Client: The target is a universal stress protein from Corynebacterium: MAKEDIVVVAVDGSDASKNAVRWAANTAMKRETPLRIASSYTMPQFLYAEGMVPPKELFDDLQAETLEKIEEARAIAHEVAPELKIGHTVAEGSPIDMLLEMSHDVTMIVMGSRGMGGLSGMVMGSVSASVVSHASCPVVVVREDNHVTDSTKYGPVVVGVDGSEVSQK

The starting design is an 80-residue minibinder: HHHNRWYAIYYEGNEIIIRDEDGNLVFRQTYTEEEFENLTVDELFDAIKAQAGDQLSDSEIRAIAEAAIAFRDAILAARQ

Predicted complex (target, then binder):
């Protein structure tokens, strides 16, 4: 049994992630579960190569920027679902590592993608492709919506599902 | 063994199309406008199971159905 029935949405401030937030909020509302907004930041590695300790102000700025993205997403989620219980997670490091680790404890992860691929295919960035392939919970990838140039065709939305072997009956 | 399978969900008007990661058709169904607007997760689960129950477990079908209905809701909102 999953440890926590919660929908996680990964955000990076892009329009695609904002659309993913709307999708995730609507889903969490209908499932009657909380939403958790997750984001990460990475310290520039060139600072360590020069033998310098990163300035405290840089660390504070990166964290503040990440929290701003989370507050933006919270506002979007509340527009969709005003009574939704919303938490957040901020991590330093790879968004892939953060999401894969969270996937052990949550029931669904939602992410955005700026797929401009053809109508028959999905173009995923390296982060979403890795998370879809390796997460321990269902992963939904939502494109930056509405190729409005053809309003009768939508998609794809990609759903990753755990294909690991299960004990045979 | 951290290799998941994934499925792509498409809509063409009120037609729902699902393909596996190899591009094979898993599910295809056209709905009337009224059916599309009122389709529930349980109804879509049953429909997918009828066409692809030999290929997918119930938990996989439910995850797909839930994502598809959320996507349907987003489409309906965009039509406003």
């Amino acid at each position: 049994m999953a440890k926590e029935d919660i929908v996680v949405v990964a955000v990076d401030g892009s329009d695609a992630s904002k659309n993913a937030v709307r999708w995730a909020a609507n889903t969490a509302m209908k499932r009657e579960t909380p939403l958790r907004i997750a984001s990460s930041y990475t310290m520039p590695q060139f600072l360590y190569a020069e033998g310098m300790v990163p300035p405290k102000e840089l660390f504070d700025d990166l964290q503040a920027e990440t929290l701003e993205k989370i507050e933006e997403a919270r506002a979007i989620a509340h527009e969709v679902a005003p009574e939704l219980k919303i938490g957040h997670t901020v991590a330093e490091g790879s968004p892939i590592d953060m999401l894969l680790e969270m996937s052990h404890d949550v029931t669904m992860i939602v992410m955005g993608s700026r797929g401009m691929g053809g109508l028959s295919g999905m173009v995923m960035g390296s982060v979403s492709a890795s998370v879809v392939s390796h997460a321990s919970c269902p992963v939904v990838v939502v494109r930056e919506d509405n190729h409005v140039t053809d309003s009768t065709k939508y998609g794809p939305v990609v759903v990753g599902v755990d294909g690991s072997e299960v004990s045979q009956k | 063994h951290h290799h998941n399978r994934w499925y792509a969900i498409y809509y063409e008007g009120n037609e729902i199309i699902i393909r596996d990661e190899d591009g094979n058709l898993v599910f295809r169904q056209t709905y009337t406008e009224e059916e599309f607007e009122n389709l529930t997760v349980d109804e879509l689960f049953d429909a997918i199971k009828a066409q692809a129950g030999d290929q997918l477990s119930d938990s996989e079908i439910r995850a797909i159905a839930e994502a598809a209905i959320a996507f349907r809701d987003a489409i309906l909102a965009a039509r406003q």

Where do they meet?

Consultant: The binder's first strand pairs with the target's backbone from Y154 to V161, while its third helix lies against target W23, V157 and V159. All structures and changes in binding here are computed, not measured.

Client: What comes of H to Q at position 2 with F to V at position 71?

Consultant: The variant ranks lower than the start, and its placement is uncertain. Binder H2 originally touches target H134, and F71 rests on target Y154, G155 and V157. Valine may underfill that space, though either replacement could be responsible.

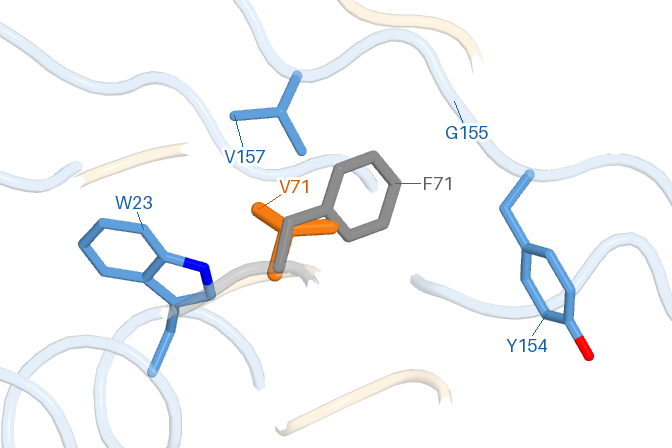
F to V at position 71, overlaid on the earlier pose, with the old side chain gray, the new orange, and target W23, Y154, G155 and V157 blue. Here and below, any dashes link polar atoms that lie close in one sampled model; some don't hold up in repeat predictions, and the text doesn't count them.

Client: And A to S at position 67 with D to T at position 73?

Consultant: They are predicted to diminish binding, with no reliable pose. Serine brings a hydroxyl to where alanine meets the target's hydrophobic W23 and V159, and threonine lacks the charge for D73's salt bridge with target K30. Either might hurt.

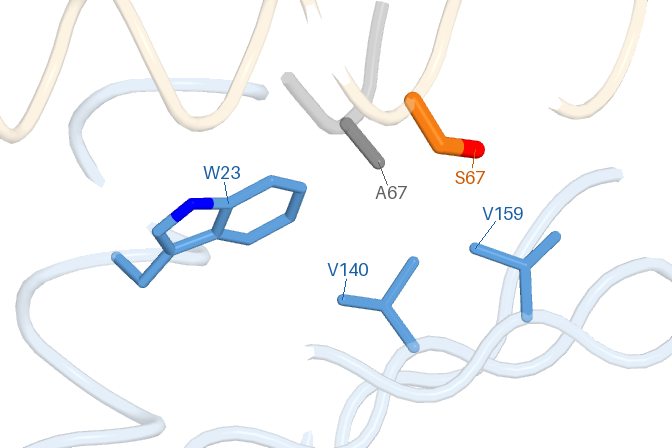
A to S at position 67, with target W23, V140 and V159.

Client: What about Y to H at position 11 and A to R at position 63?

Consultant: This variant is predicted to bind more weakly, its position unresolved. Binder Y11 lies against target Y154, while A63 grazes target P138, V159 and V161, perhaps too nonpolar a spot for arginine.

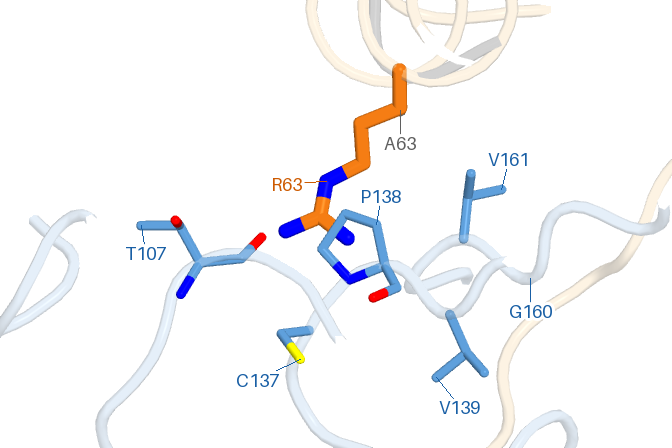
A to R at position 63, overlaid on the earlier pose, with target P138 and V161.

Client: Take A to L at position 67 with F to K at position 71.

Consultant: It ranks far lower and has no dependable pose. Both original residues face hydrophobic target surface, including V157 and V159. Leucine may crowd it, and lysine's charge probably suits it poorly.

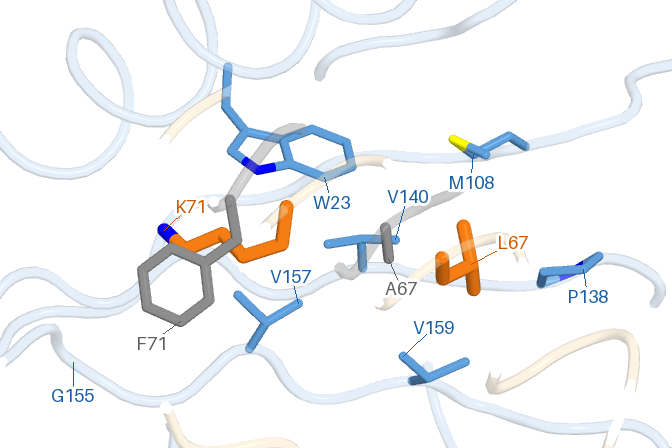
A to L at position 67 and F to K at position 71, with target W23, V157 and V159.

Client: How about A to V at position 70 and R to E at position 79?

Consultant: The pair is predicted to be deleterious, with an uncertain pose. Binder A70 sits against target W23, possibly leaving little room for branching. R79 only brushes target Y154, but its charge reversal could also matter.

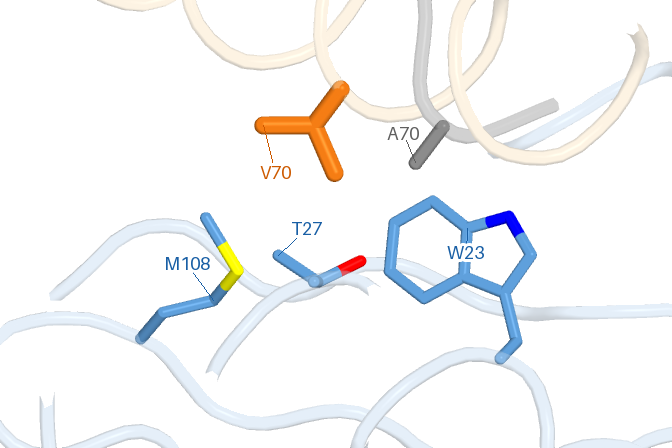
A to V at position 70, with target W23, T27 and M108.

Client: And D to E at position 58 with A to E at position 78?

Consultant: This variant is predicted to bind much more tightly and becomes the running best. Neither original residue has a lasting target contact, nor does E58, but E78 reaches far enough to hydrogen-bond with target H147. Binder N4 also gains target D162, and F71 gains target W23. The new bond may help, though neither replacement appears alone.

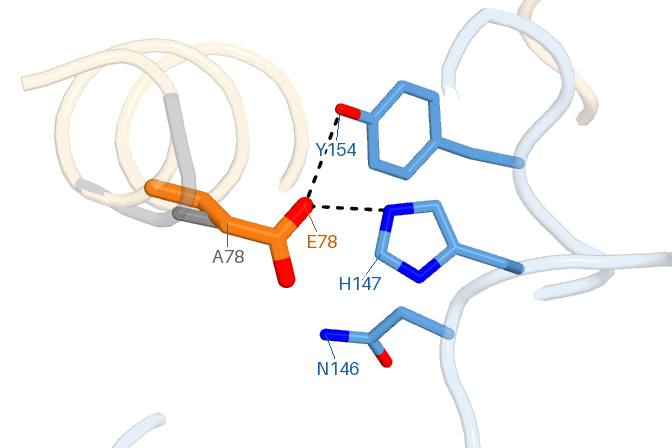
A to E at position 78, with target N146, H147 and Y154.

Client: From there, Y to I at position 11 and E to D at position 66?

Consultant: They are predicted to be neutral, so the running best stays. Isoleucine gives up tyrosine's packing on target Y154 but keeps the backbone hydrogen bond, suggesting the ring is dispensable. The shorter D66 loses only a glancing contact with target R31.

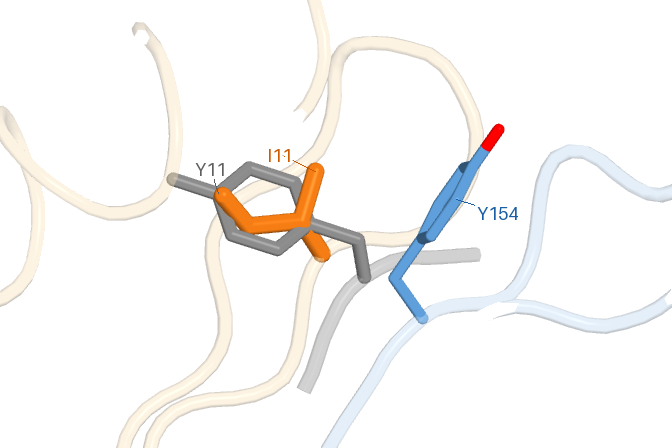
Y to I at position 11, with target Y154.

Client: What about N to L at position 4, Y to N at position 11 and E to Y at position 78?

Consultant: Together they are predicted to be very damaging, and no trustworthy pose emerges. Binder N4 hydrogen-bonds to the backbone of target V132 and A135, which leucine's side chain cannot do. Contacts with target Y154 and H147 are also at stake, so blame is unclear.

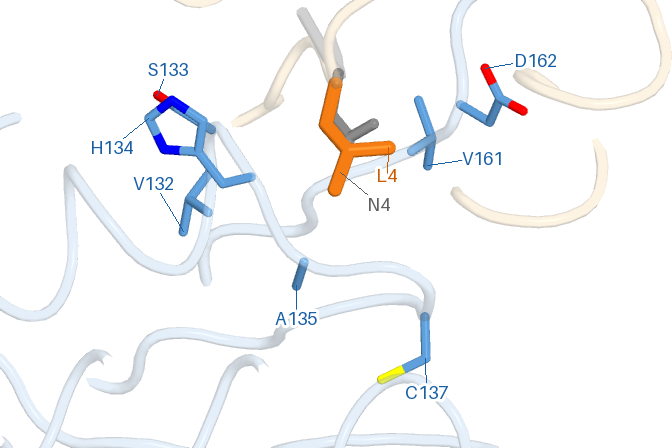
N to L at position 4, with target V132, S133 and A135.

Client: Next, I to F at position 9, A to Q at position 67 and I to V at position 75?

Consultant: The variant ranks far lower, its placement in doubt. Binder I9 pairs with target V157 and A67 touches target V159, so the larger replacements may overcrowd this patch. Valine also offers target Y154 less surface than I75 does.

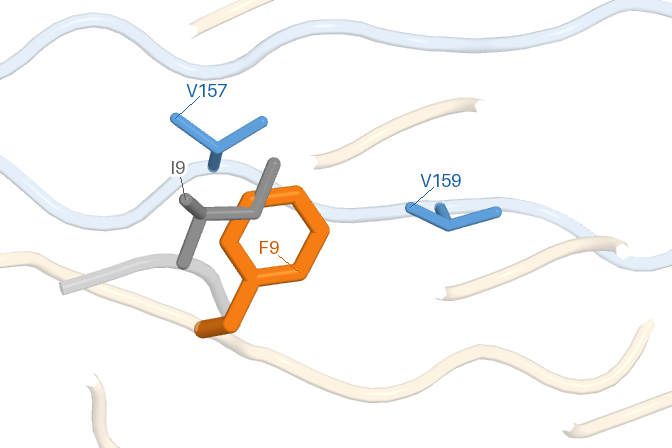
I to F at position 9, with target V157 and V159.

Client: And E to D at position 12 with F to I at position 71?

Consultant: They are predicted to diminish binding sharply. D12 settles against target K153, which E12 only skims. I71 keeps target W23, Y154 and V157 but loses G155. Elsewhere the binder gains contacts with target T27, K30 and V159, but loses those with M122 and H147. Replacing the flat ring with a branched chain may shift the helix.

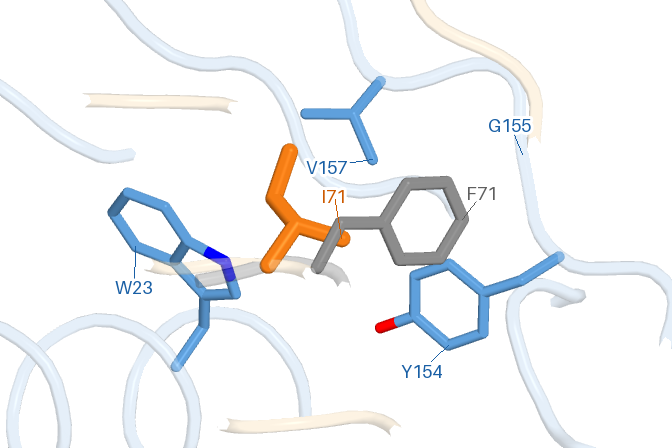
F to I at position 71, with target W23, Y154, G155 and V157.

Client: How about Y to P at position 7, Y to F at position 10 and F to M at position 71?

Consultant: Much weaker binding is predicted, without a reliable pose. Proline lacks the amide hydrogen for pairing with target V159, which may disrupt the strand. The variant also removes the hydroxyl of binder Y10, beside target P156, and the ring of F71.

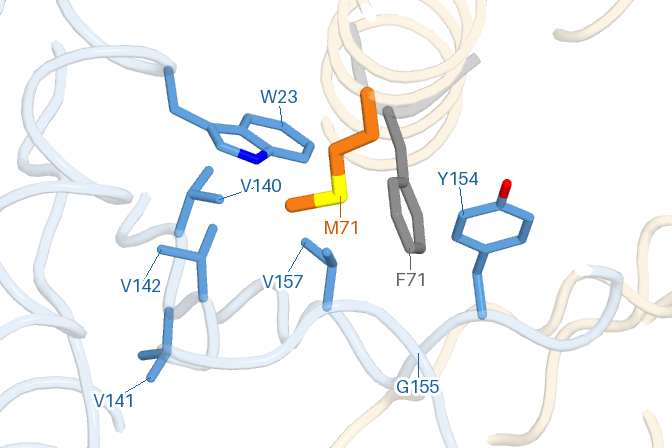
F to M at position 71, overlaid on the earlier pose, with target W23, Y154 and V157.

Client: Consider N to S at position 4, E to R at position 12 and E to A at position 78.

Consultant: This ranks far lower, with its pose unsettled. Serine may be too short for N4's bonds to the target backbone, arginine puts positive charge near target K153, and alanine cannot hydrogen-bond with target H147.

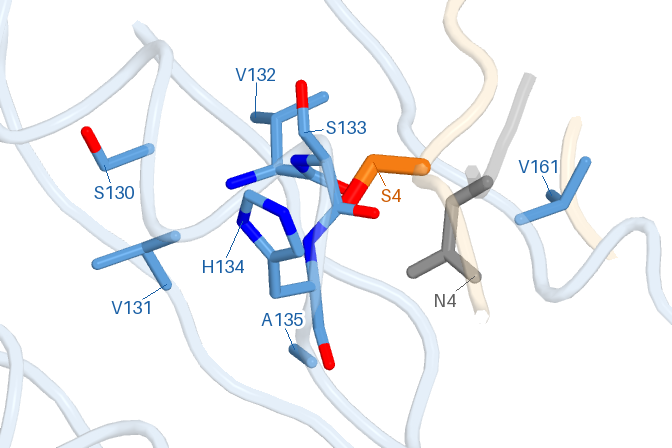
N to S at position 4, overlaid on the earlier pose, with target V132, S133 and A135.

Client: What of Y to L at position 7 and Y to M at position 11?

Consultant: The variant is predicted to bind more weakly. Both keep their backbone bonds but lose the tyrosines' packing on target V161 and Y154. Binder N4 loses target D162, while S59 gains a hydrogen bond to target E165. These contacts do not single out a cause.

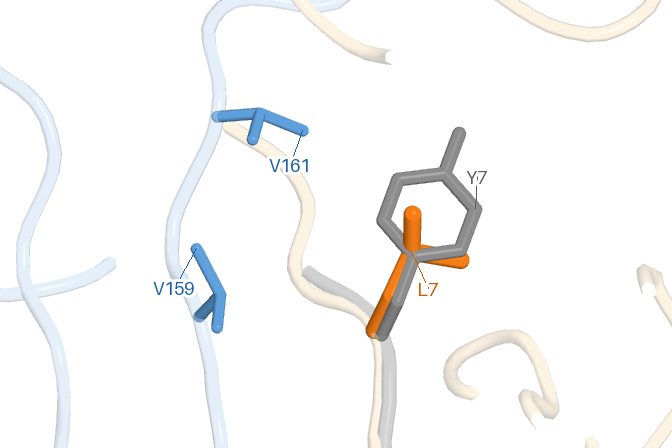
Y to L at position 7, with target V159 and V161.

Client: And I to L at position 9, E to D at position 66 and A to N at position 74?

Consultant: These are predicted to boost binding, and all join the running best. L9 keeps the backbone bond and adds packing on target V157 and V159. Where A74 merely grazes target W23, N74 rests on W23 and N26 and hydrogen-bonds to target T27. D66 has no lasting contact, and binder D73 loses its salt bridge with target K30. The closer fit at 9 and 74 plausibly outweighs that loss.

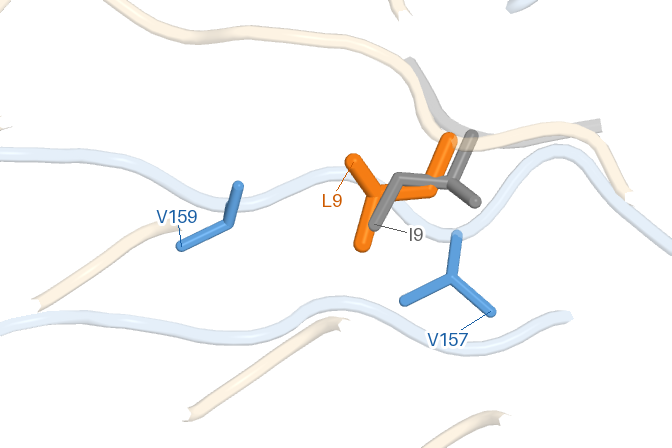
I to L at position 9, with target V157 and V159.

Client: Then E to D at position 12 with A to S at position 70?

Consultant: They are predicted to be tolerated, with no real gain, and are not kept. Position 12 still touches target K153, and position 70 target W23 and T27. This hints that the earlier drop with D12 owes more to I71.

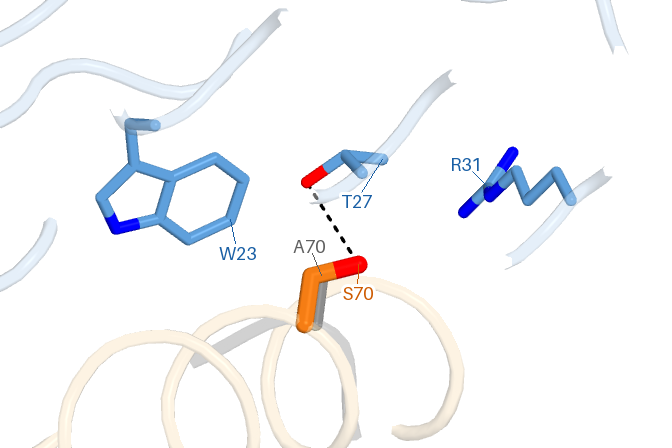
A to S at position 70, with target W23, T27 and R31.

Client: What about Y to I at position 11 with A to V at position 67?

Consultant: This ranks higher and becomes the running best. I11 again keeps only its backbone bond to target Y154, while V67 adds target V140 to alanine's contact with V159. Binder F71 loses target G155, and E78 its bond to H147, so neither contact seems essential. Since I11 appears earlier in a neutral pair, valine filling a small hydrophobic space is the likelier cause.

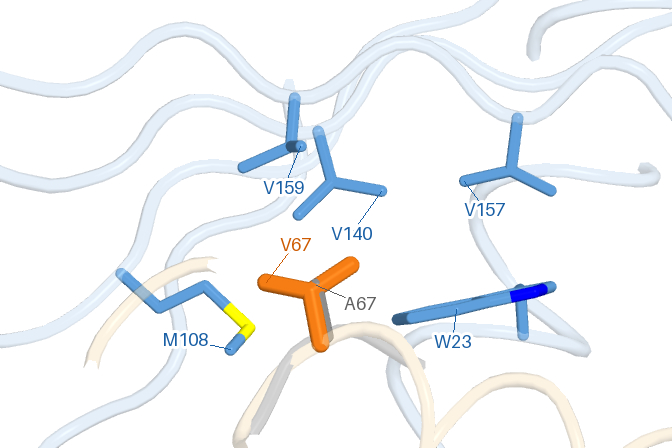
A to V at position 67, with target W23, V140 and V159.

Client: And R to T at position 5 with F to K at position 71?

Consultant: They are predicted to be strongly deleterious. T5 preserves the backbone bond to target V161. K71 still touches target V157 and hydrogen-bonds to G155's backbone, but loses Y154. The binder's strand also loses contacts with target K153, Y154 and V157, suggesting that the ring helps hold it in place.

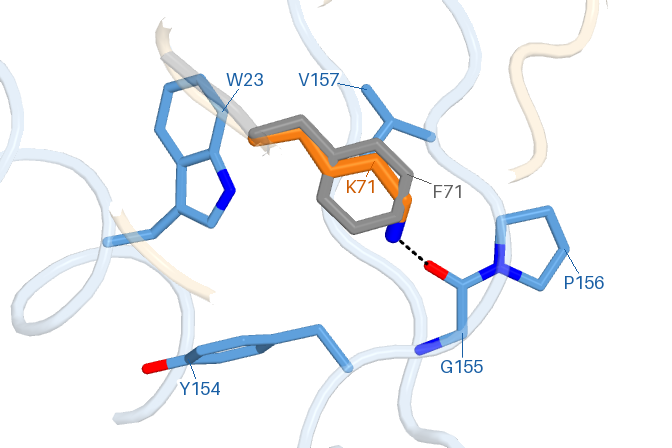
F to K at position 71, with target Y154, G155 and V157.

Client: How about Y to H at position 7 and G to A at position 13?

Consultant: The variant ranks about level and is not kept. Backbone bonds to target V159 and T152 persist. H7 loses tyrosine's packing on target V161, while binder E60 gains target G163, so that packing seems expendable here.

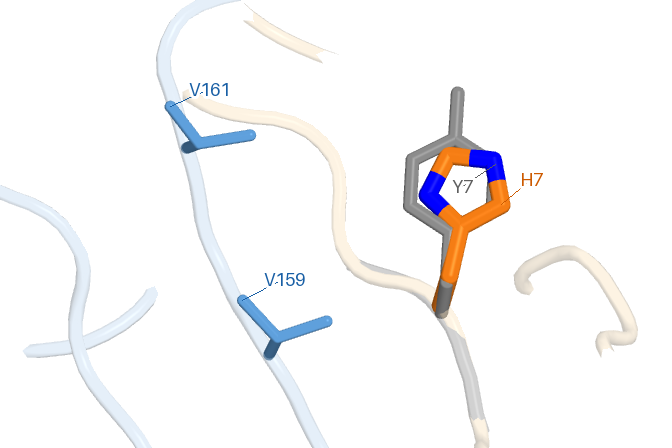
Y to H at position 7, with target V159 and V161.

Client: Which design comes out best?

Consultant: The one carrying L9, I11, E58, D66, V67, N74 and E78. It has a confident modelled interface and is predicted to bind much more tightly than the start: HHHNRWYALYIEGNEIIIRDEDGNLVFRQTYTEEEFENLTVDELFDAIKAQAGDQLSESEIRAIADVAIAFRDNILAERQ

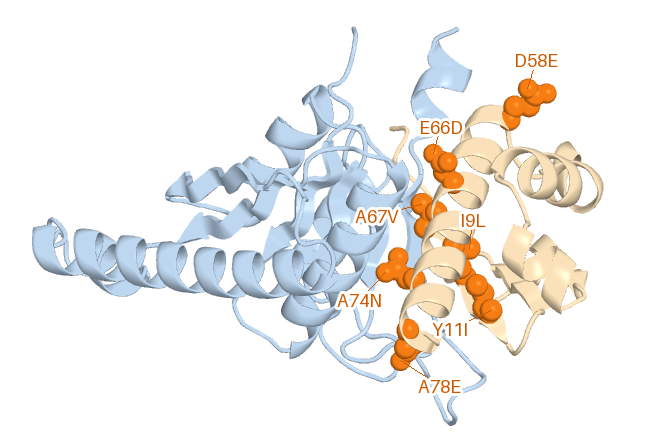
The final complex, target pale blue and binder pale orange, with side chains that differ from the start as orange spheres.

Client: So what does this target want?

Consultant: The predictions favor a binder strand paired through positions 5, 7, 9 and 11, with asparagine at 4 bonding to the target backbone. Over target V140, V157 and V159, they favor leucine at 9, valine at 67 and phenylalanine at 71. Near target W23 and T27, they favor a small residue at 70 and asparagine at 74. Glutamates at 58 and 78 accompany a large gain, though the final contacts do not explain it.

They argue against proline in the strand, bulky or polar residues at 67, and replacing binder N4 or F71. Because the replacements all come in groups, each preference remains an inference.